Researcher: The target is peroxiredoxin-5 from Protostomia.

Target sequence: MPIKSGDKLPSVDLYENTPTAKVNIAELTAGKKVIIIGVPGAFTPCCSKSHLPSYISDFEKFKSKGIDEIVCVAVNDPYVMAAWGKDQNANGKVRMLADTNGAFAKALDLEKDLSGPLGNVRCQRFSMLVEDGVVKALNVEPDGTGASCSLSNNILSQI

Starting minibinder: DEEEKEFNKIFSKFSNKELIKIVDYLVDNGKDAIEYYSIYRALARQFKKRGVKKYEYIVIGILL

The predicted pose of the binder on its target:
Amino acid sequence: MPIKSGDKLPSVDLYENTPTAKVNIAELTAGKKVIIIGVPGAFTPCCSKSHLPSYISDFEKFKSKGIDEIVCVAVNDPYVMAAWGKDQNANGKVRMLADTNGAFAKALDLEKDLSGPLGNVRCQRFSMLVEDGVVKALNVEPDGTGASCSLSNNILSQI
Amino acid sequence: DEEEKEFNKIFSKFSNKELIKIVDYLVDNGKDAIEYYSIYRALARQFKKRGVKKYEYIVIGILL
């Protein structure tokens, strides 16, 4: 069953900048208000033009509503995620975390089979509000692609 | 999405060649995935149904 509002996040290690720099998502969200966005892949068009930029642009709005961290997760290696974060000027606003093996997407049951266009199984596009490790809001794009309900403006109204 | 369903119905009457021209027009003119969300989703659905993998992947790529 896909993760839903009221569920506790799984304990899954993500990777920041390098393959050995672990960030456990359950630990990151403990005692905090965290926005997690999931994207099908770094450098892809909607992710780069619309989805991630909306959260970077609205960073101060999120902070003013008490959000401690904004995190972007994709099934990519951490070097790609770090490079994409630099390209997007995400530093200091959105943490770029690699779901290197797709373990987080699988644990959430939010996988998207993009083997055809991208060569492997990826993550559906979503936005998620997490408070103290518990999902408070989740917006998954229809069919896991496109940028509509998962954009920053929608989840801002749910805080 | 009601708009997506309407576009899917309209596009169902077009040939593959005509749908390809629509995609090429949208791409050449920089029509983004937010403003044209429903159109791109309907195009992806049509190309998937018809087995036109090249254009299915092009349109899905725009939505990624």

All structures and effects on binding here are computed predictions, not measurements.

What does Y37L+Y57W do to binding?

Modeller: It greatly strengthens predicted binding. In binder helix 3, Tyr37 packs against target Gly146 and Ser148, whereas the smaller Leu37 keeps only Gly146. In helix 4, Trp57 covers target Gly116 and Pro117, as Tyr57 does. Binder Arg41 gains a salt bridge to target Glu141 and a hydrogen bond to the Thr145 backbone, perhaps because leucine leaves it more room. Both replacements enter the template, the best design so far.

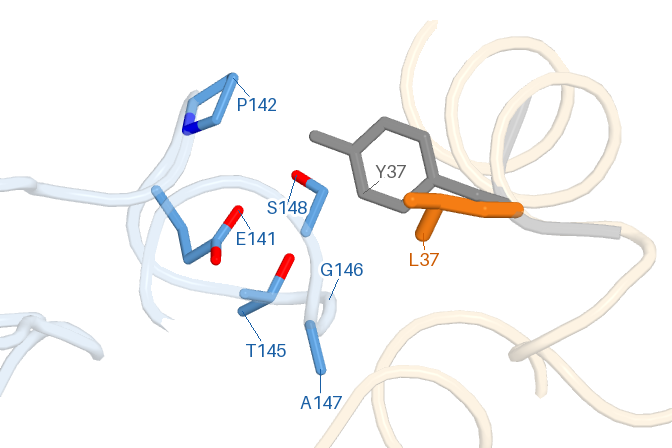
Y37L near target Gly146 and Ser148, with the old side chain gray, the new one orange and target residues blue. Throughout, dashed lines are the polar contacts of just the one model drawn; the text follows the consensus of the predictions, so the two can differ.

Researcher: Is R41D+W57H deleterious to binding?

Modeller: Yes, severely so in the prediction, which cannot place the binder reliably. Aspartate at binder position 41 would face target Glu141 with a like charge, and histidine offers target Pro117 less surface than tryptophan. Either could contribute.

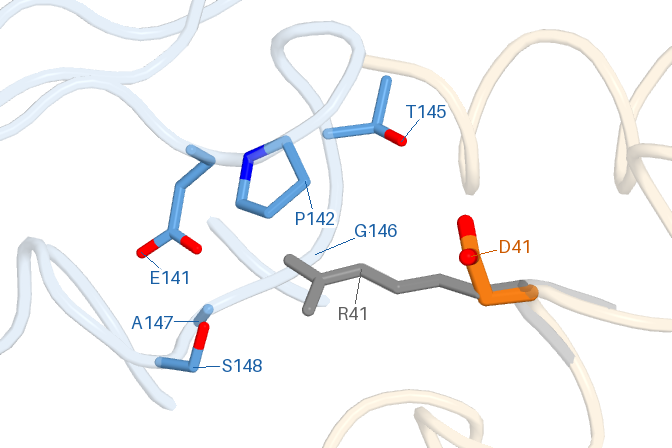
R41D overlaid on the template's pose, near target Glu141 and Pro142.

Researcher: Does A33S+L37P weaken or strengthen binding?

Modeller: It sharply weakens modelled binding. Binder residue 33 only grazes target Cys46 either way, but Pro37 loses leucine's packing on target Gly146. Binder Arg41 shifts from target Pro142 and Thr145 toward Asp143, and binder Leu63 loses its backbone bond to target Arg125. Proline may distort helix 3.

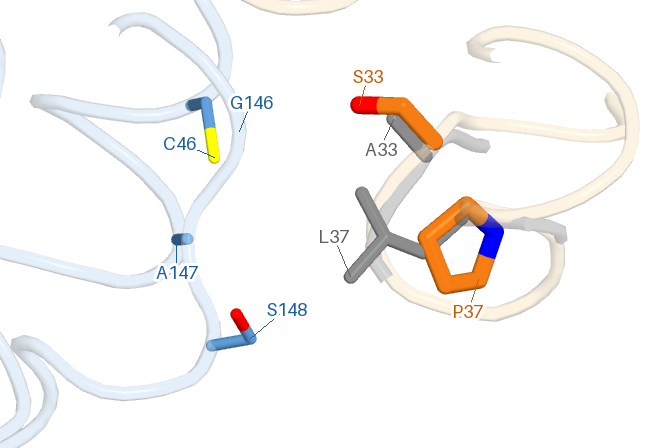
A33S+L37P with target Cys46, Gly146 and Ser148.

Researcher: Give a verdict on R41I+L64Q: tighter, looser or the same?

Modeller: Much looser, as computed, with no dependable binding arrangement. In the template, the terminal Leu64 nestles among target Pro40, Thr44, Leu114 and Leu118, while its backbone hydrogen-bonds to Thr44, Cys47 and Arg125. Glutamine may be too long and polar for that largely nonpolar pocket, and isoleucine cannot reproduce binder Arg41's salt bridge.

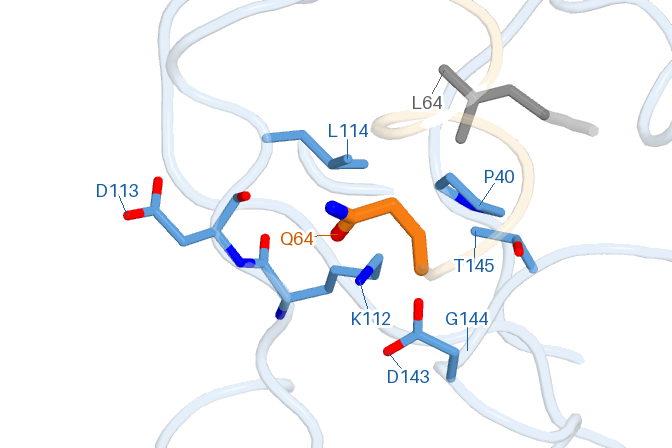
L64Q overlaid on the template's pose, near target Pro40, Leu114 and Thr145.

Researcher: Hypothetically, would W57Y+I60W make binding worse or better?

Modeller: Far worse, by prediction. Binder Tyr57 still rests on target Gly116 and Pro117. Binder Ile60 only brushes target Leu114 and Pro117, while Trp60 presses on both and on Lys112. Meanwhile, binder Leu63 stops packing against target Gly146, so the added bulk may displace the end of helix 4.

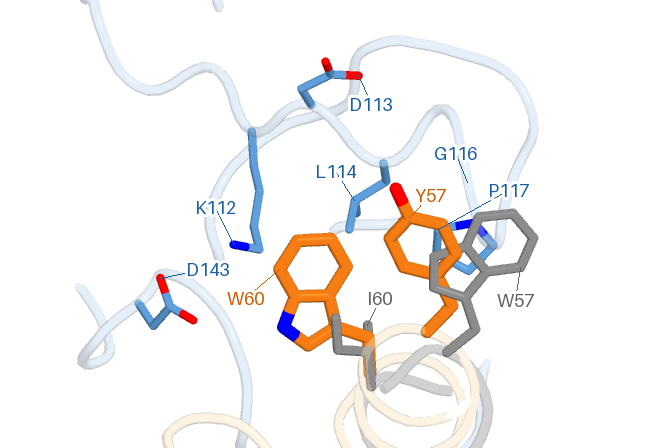
W57Y+I60W with target Lys112, Leu114 and Pro117.

Researcher: What does I34V+L37Q do to binding?

Modeller: It weakens predicted binding. Ile34, in a binder loop, lies against target Lys49 and Ser50; the shorter valine scarcely reaches Ser50 and Ala147. Binder Gln37 trades packing on target Gly146 for a hydrogen bond to the Ala147 backbone. That bond apparently cannot repay the lost packing.

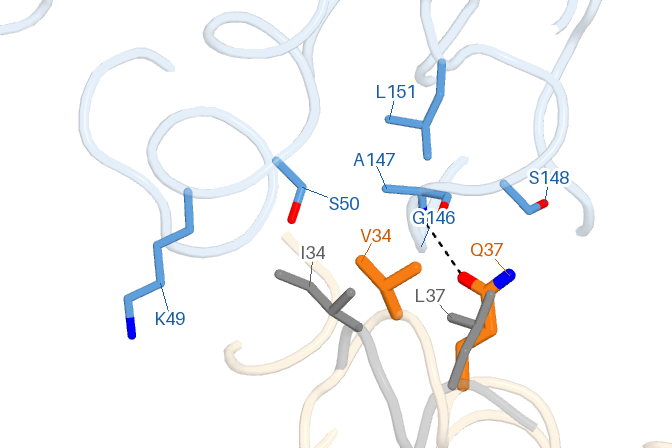
I34V+L37Q with target Lys49, Ser50, Gly146 and Ala147.

Researcher: Is I34P+W57Y deleterious?

Modeller: Yes, binding is expected to suffer. Binder Tyr57 keeps tryptophan's partners, but Pro34 lets go of target Lys49 and Ser50. Binder Asp32 gains a salt bridge to target Lys49, while binder Glu4 comes near the like-charged target Asp143. Lost packing and repulsion may outweigh the new bridge.

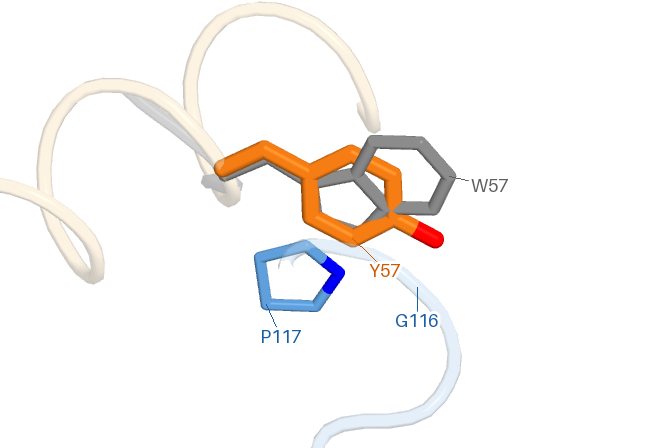
W57Y beside target Gly116 and Pro117.

Researcher: Does I34M+L63P weaken or strengthen binding?

Modeller: It weakens computed binding greatly, leaving the binder's placement uncertain. The template's Leu63 uses its backbone to hydrogen-bond with target Arg125 and Gly146. Proline lacks an amide hydrogen and restricts the backbone, so it could upset that geometry. Methionine's effect at binder position 34 cannot be separated out.

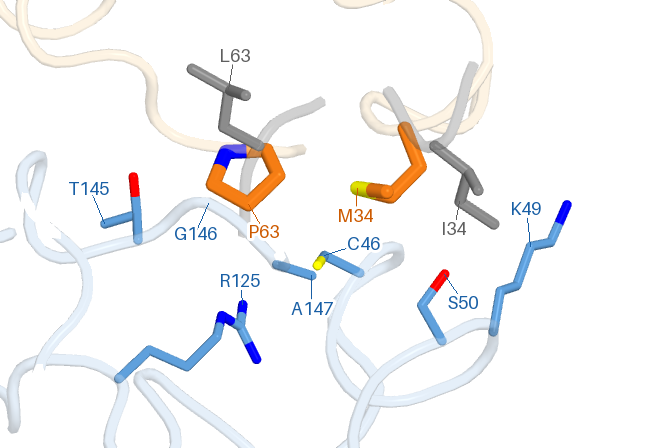
I34M+L63P with target Lys49, Ser50, Arg125 and Gly146.

Researcher: Your verdict on W57F+L64W: tighter, looser or the same?

Modeller: Much looser in the prediction, and no trustworthy pose emerges. Phenylalanine keeps a ring at binder position 57, but tryptophan is plausibly too large for the pocket that holds binder Leu64.

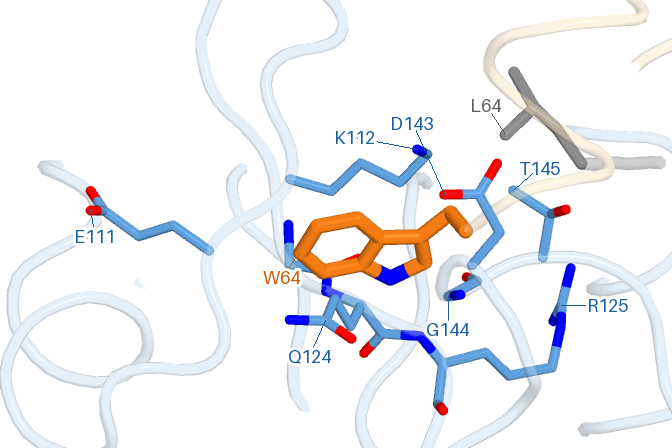
L64W overlaid on the template's pose, near target Lys112, Arg125 and Thr145.

Researcher: Would K21E+W57Y make binding worse or better?

Modeller: Neither; predicted binding is about the same, and the template stays. Position 21, in binder helix 2, has no lasting target contact with either residue. Binder Tyr57 covers target Gly116 and Pro117 as tryptophan does, so either ring seems adequate. This suggests that Y37L drives the first round's gain, and that I60W and I34P cause the losses in their rounds.

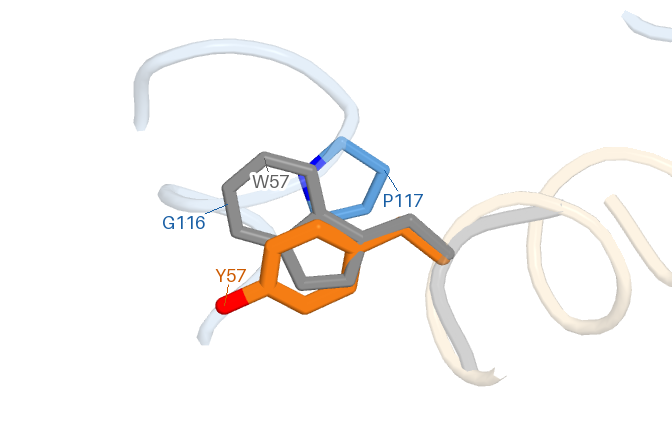
W57Y with target Gly116 and Pro117.

Researcher: What does R41E+I62K do to binding?

Modeller: It weakens modelled binding. The template's Arg41 pairs with target Glu141, leans on Pro142 and hydrogen-bonds to Thr145 and Ser148. Glutamate keeps none of this, probably repelled by the acidic patch. A new salt bridge from binder Arg45 to target Asp143 may compensate partly. Binder residue 62 only skims target Pro45 and Cys46, before and after.

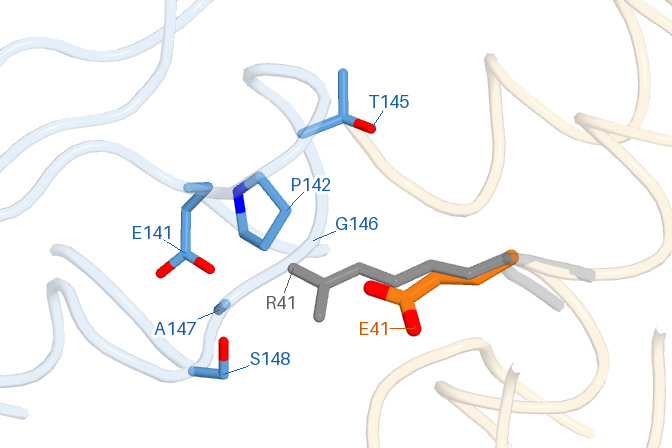
R41E near target Glu141, Pro142, Thr145 and Ser148.

Researcher: Is G61I+L64D deleterious?

Modeller: Yes, strongly, according to the prediction, which finds no reliable fit. Aspartate at binder position 64 would bury a charged side chain beside target Leu114 and Leu118. Binder Gly61 lightly touches target Pro45, where isoleucine might also crowd the interface.

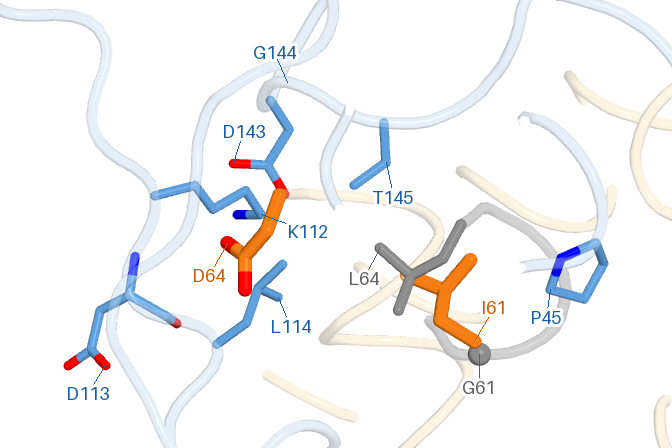
G61I+L64D overlaid on the template's pose, near target Pro45, Leu114 and Asp143.

Researcher: Does I62L+L64P weaken or strengthen binding?

Modeller: It is predicted to weaken it greatly, with the binder's position unresolved. Leucine is a conservative replacement at the lightly engaged binder position 62. Proline at 64 is the likelier cause, since its ring could misalign the backbone that bonds to target Thr44, Cys47 and Arg125.

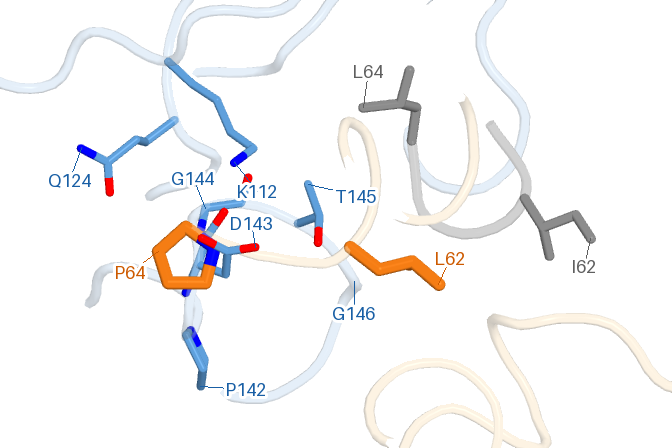
I62L+L64P overlaid on the template's pose, near target Asp143, Thr145 and Gly146.

Researcher: Give a verdict on G61F+L63H: tighter, looser or the same?

Modeller: Far looser, as modelled, and the new contacts are too uncertain to read. Phenylalanine at binder position 61 could collide with target Pro45, while histidine at 63 may fit poorly against target Gly146.

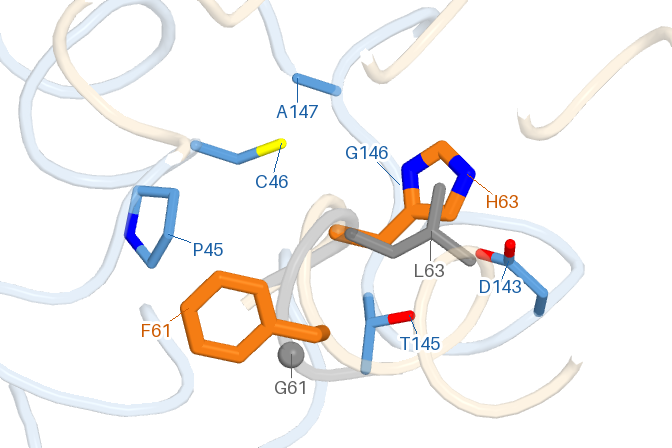
G61F+L63H with target Pro45, Cys46 and Gly146.

Researcher: Hypothetically, would I62L+L64T make binding worse or better?

Modeller: Better, by prediction, and both replacements join the template. Binder Leu62 grazes target Pro45 and Cys46 just as isoleucine does. Binder Thr64 keeps leucine's pocket contacts and backbone bonds, adding packing on target Thr145 and a backbone bond to Cys46.

Elsewhere, binder Leu37 reaches target Ser148, and binder Arg41 gains a salt bridge to target Asp143 while losing its Thr145 bond. Binder Leu63 gives up target Gly146. Compact threonine may let the terminus settle differently, though Leu62 could contribute. The I62L+L64P round differs only at position 64, so threonine clearly fares better there than proline.

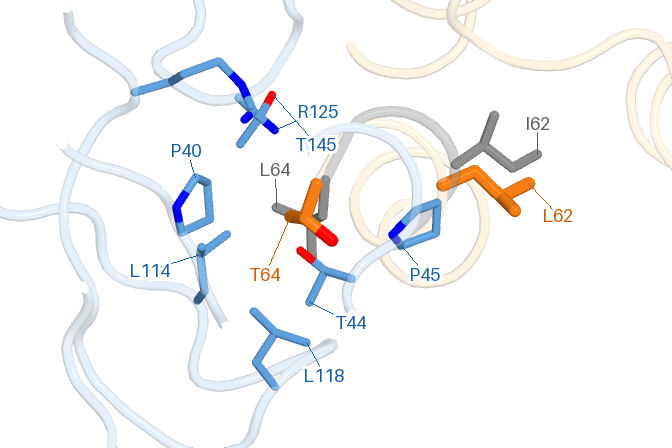
I62L+L64T with target Pro40, Thr44, Leu114, Leu118 and Thr145.

Researcher: What does W57E+T64F do to binding?

Modeller: It greatly weakens expected binding, and no convincing complex forms in the prediction. Phenylalanine probably overfills the pocket around binder Thr64, while glutamate removes the aromatic face covering target Gly116 and Pro117.

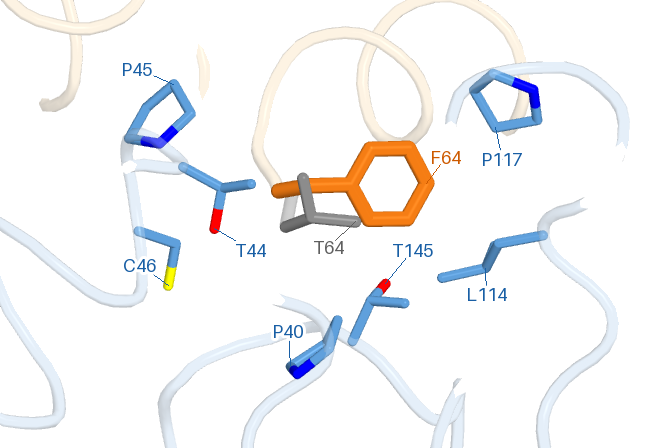
T64F near target Pro40, Thr44 and Leu114.

Researcher: Is R41Y+L63F deleterious?

Modeller: Yes, the computed loss is large, with no well-defined placement. Tyrosine cannot replace binder Arg41's salt bridges to target Glu141 and Asp143. A bulkier residue at binder position 63 might also disturb its backbone bond to target Arg125.

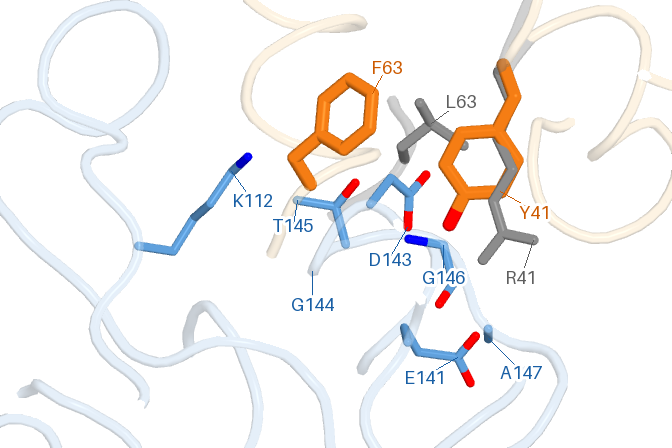
R41Y+L63F overlaid on the template's pose, near target Glu141, Asp143 and Gly146.

Researcher: Which design is best overall?

Modeller: The one carrying Y37L+Y57W+I62L+L64T. It is predicted to bind far better than the start, with a confidently modelled interface.

Final sequence: DEEEKEFNKIFSKFSNKELIKIVDYLVDNGKDAIEYLSIYRALARQFKKRGVKKYEWIVIGLLT

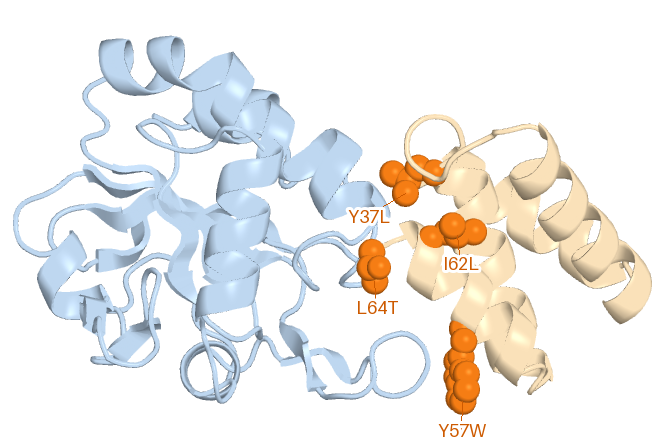
The final complex, with the target pale blue, the binder pale orange and side chains that differ from the start as orange spheres.

Researcher: What does this target want from a binder?

Modeller: The predictions favor a compact terminal residue at binder position 64, threonine or leucine. Its side chain sits among target Pro40, Thr44, Leu114 and Leu118, and its backbone bonds to Thr44, Cys47 and Arg125. Binder Leu63 adds another backbone bond to that arginine. They also favor a long, positive side chain, arginine, at binder position 41, facing target Glu141 and Asp143.

Around these anchors, they favor medium-sized nonpolar residues: binder Ile34 against target Lys49 and Ser50, binder Leu37 against target Gly146 and Ser148, and binder Ile60 against target Pro117. Tryptophan or tyrosine at binder position 57 suits target Gly116 and Pro117.

Because the replacements come in pairs, individual blame is an inference. Still, the predictions argue against proline at binder positions 34, 37, 63 and 64, extra bulk at 60, 61 and 63, losing the positive charge at 41, and an aromatic, acidic or long polar side chain at 64.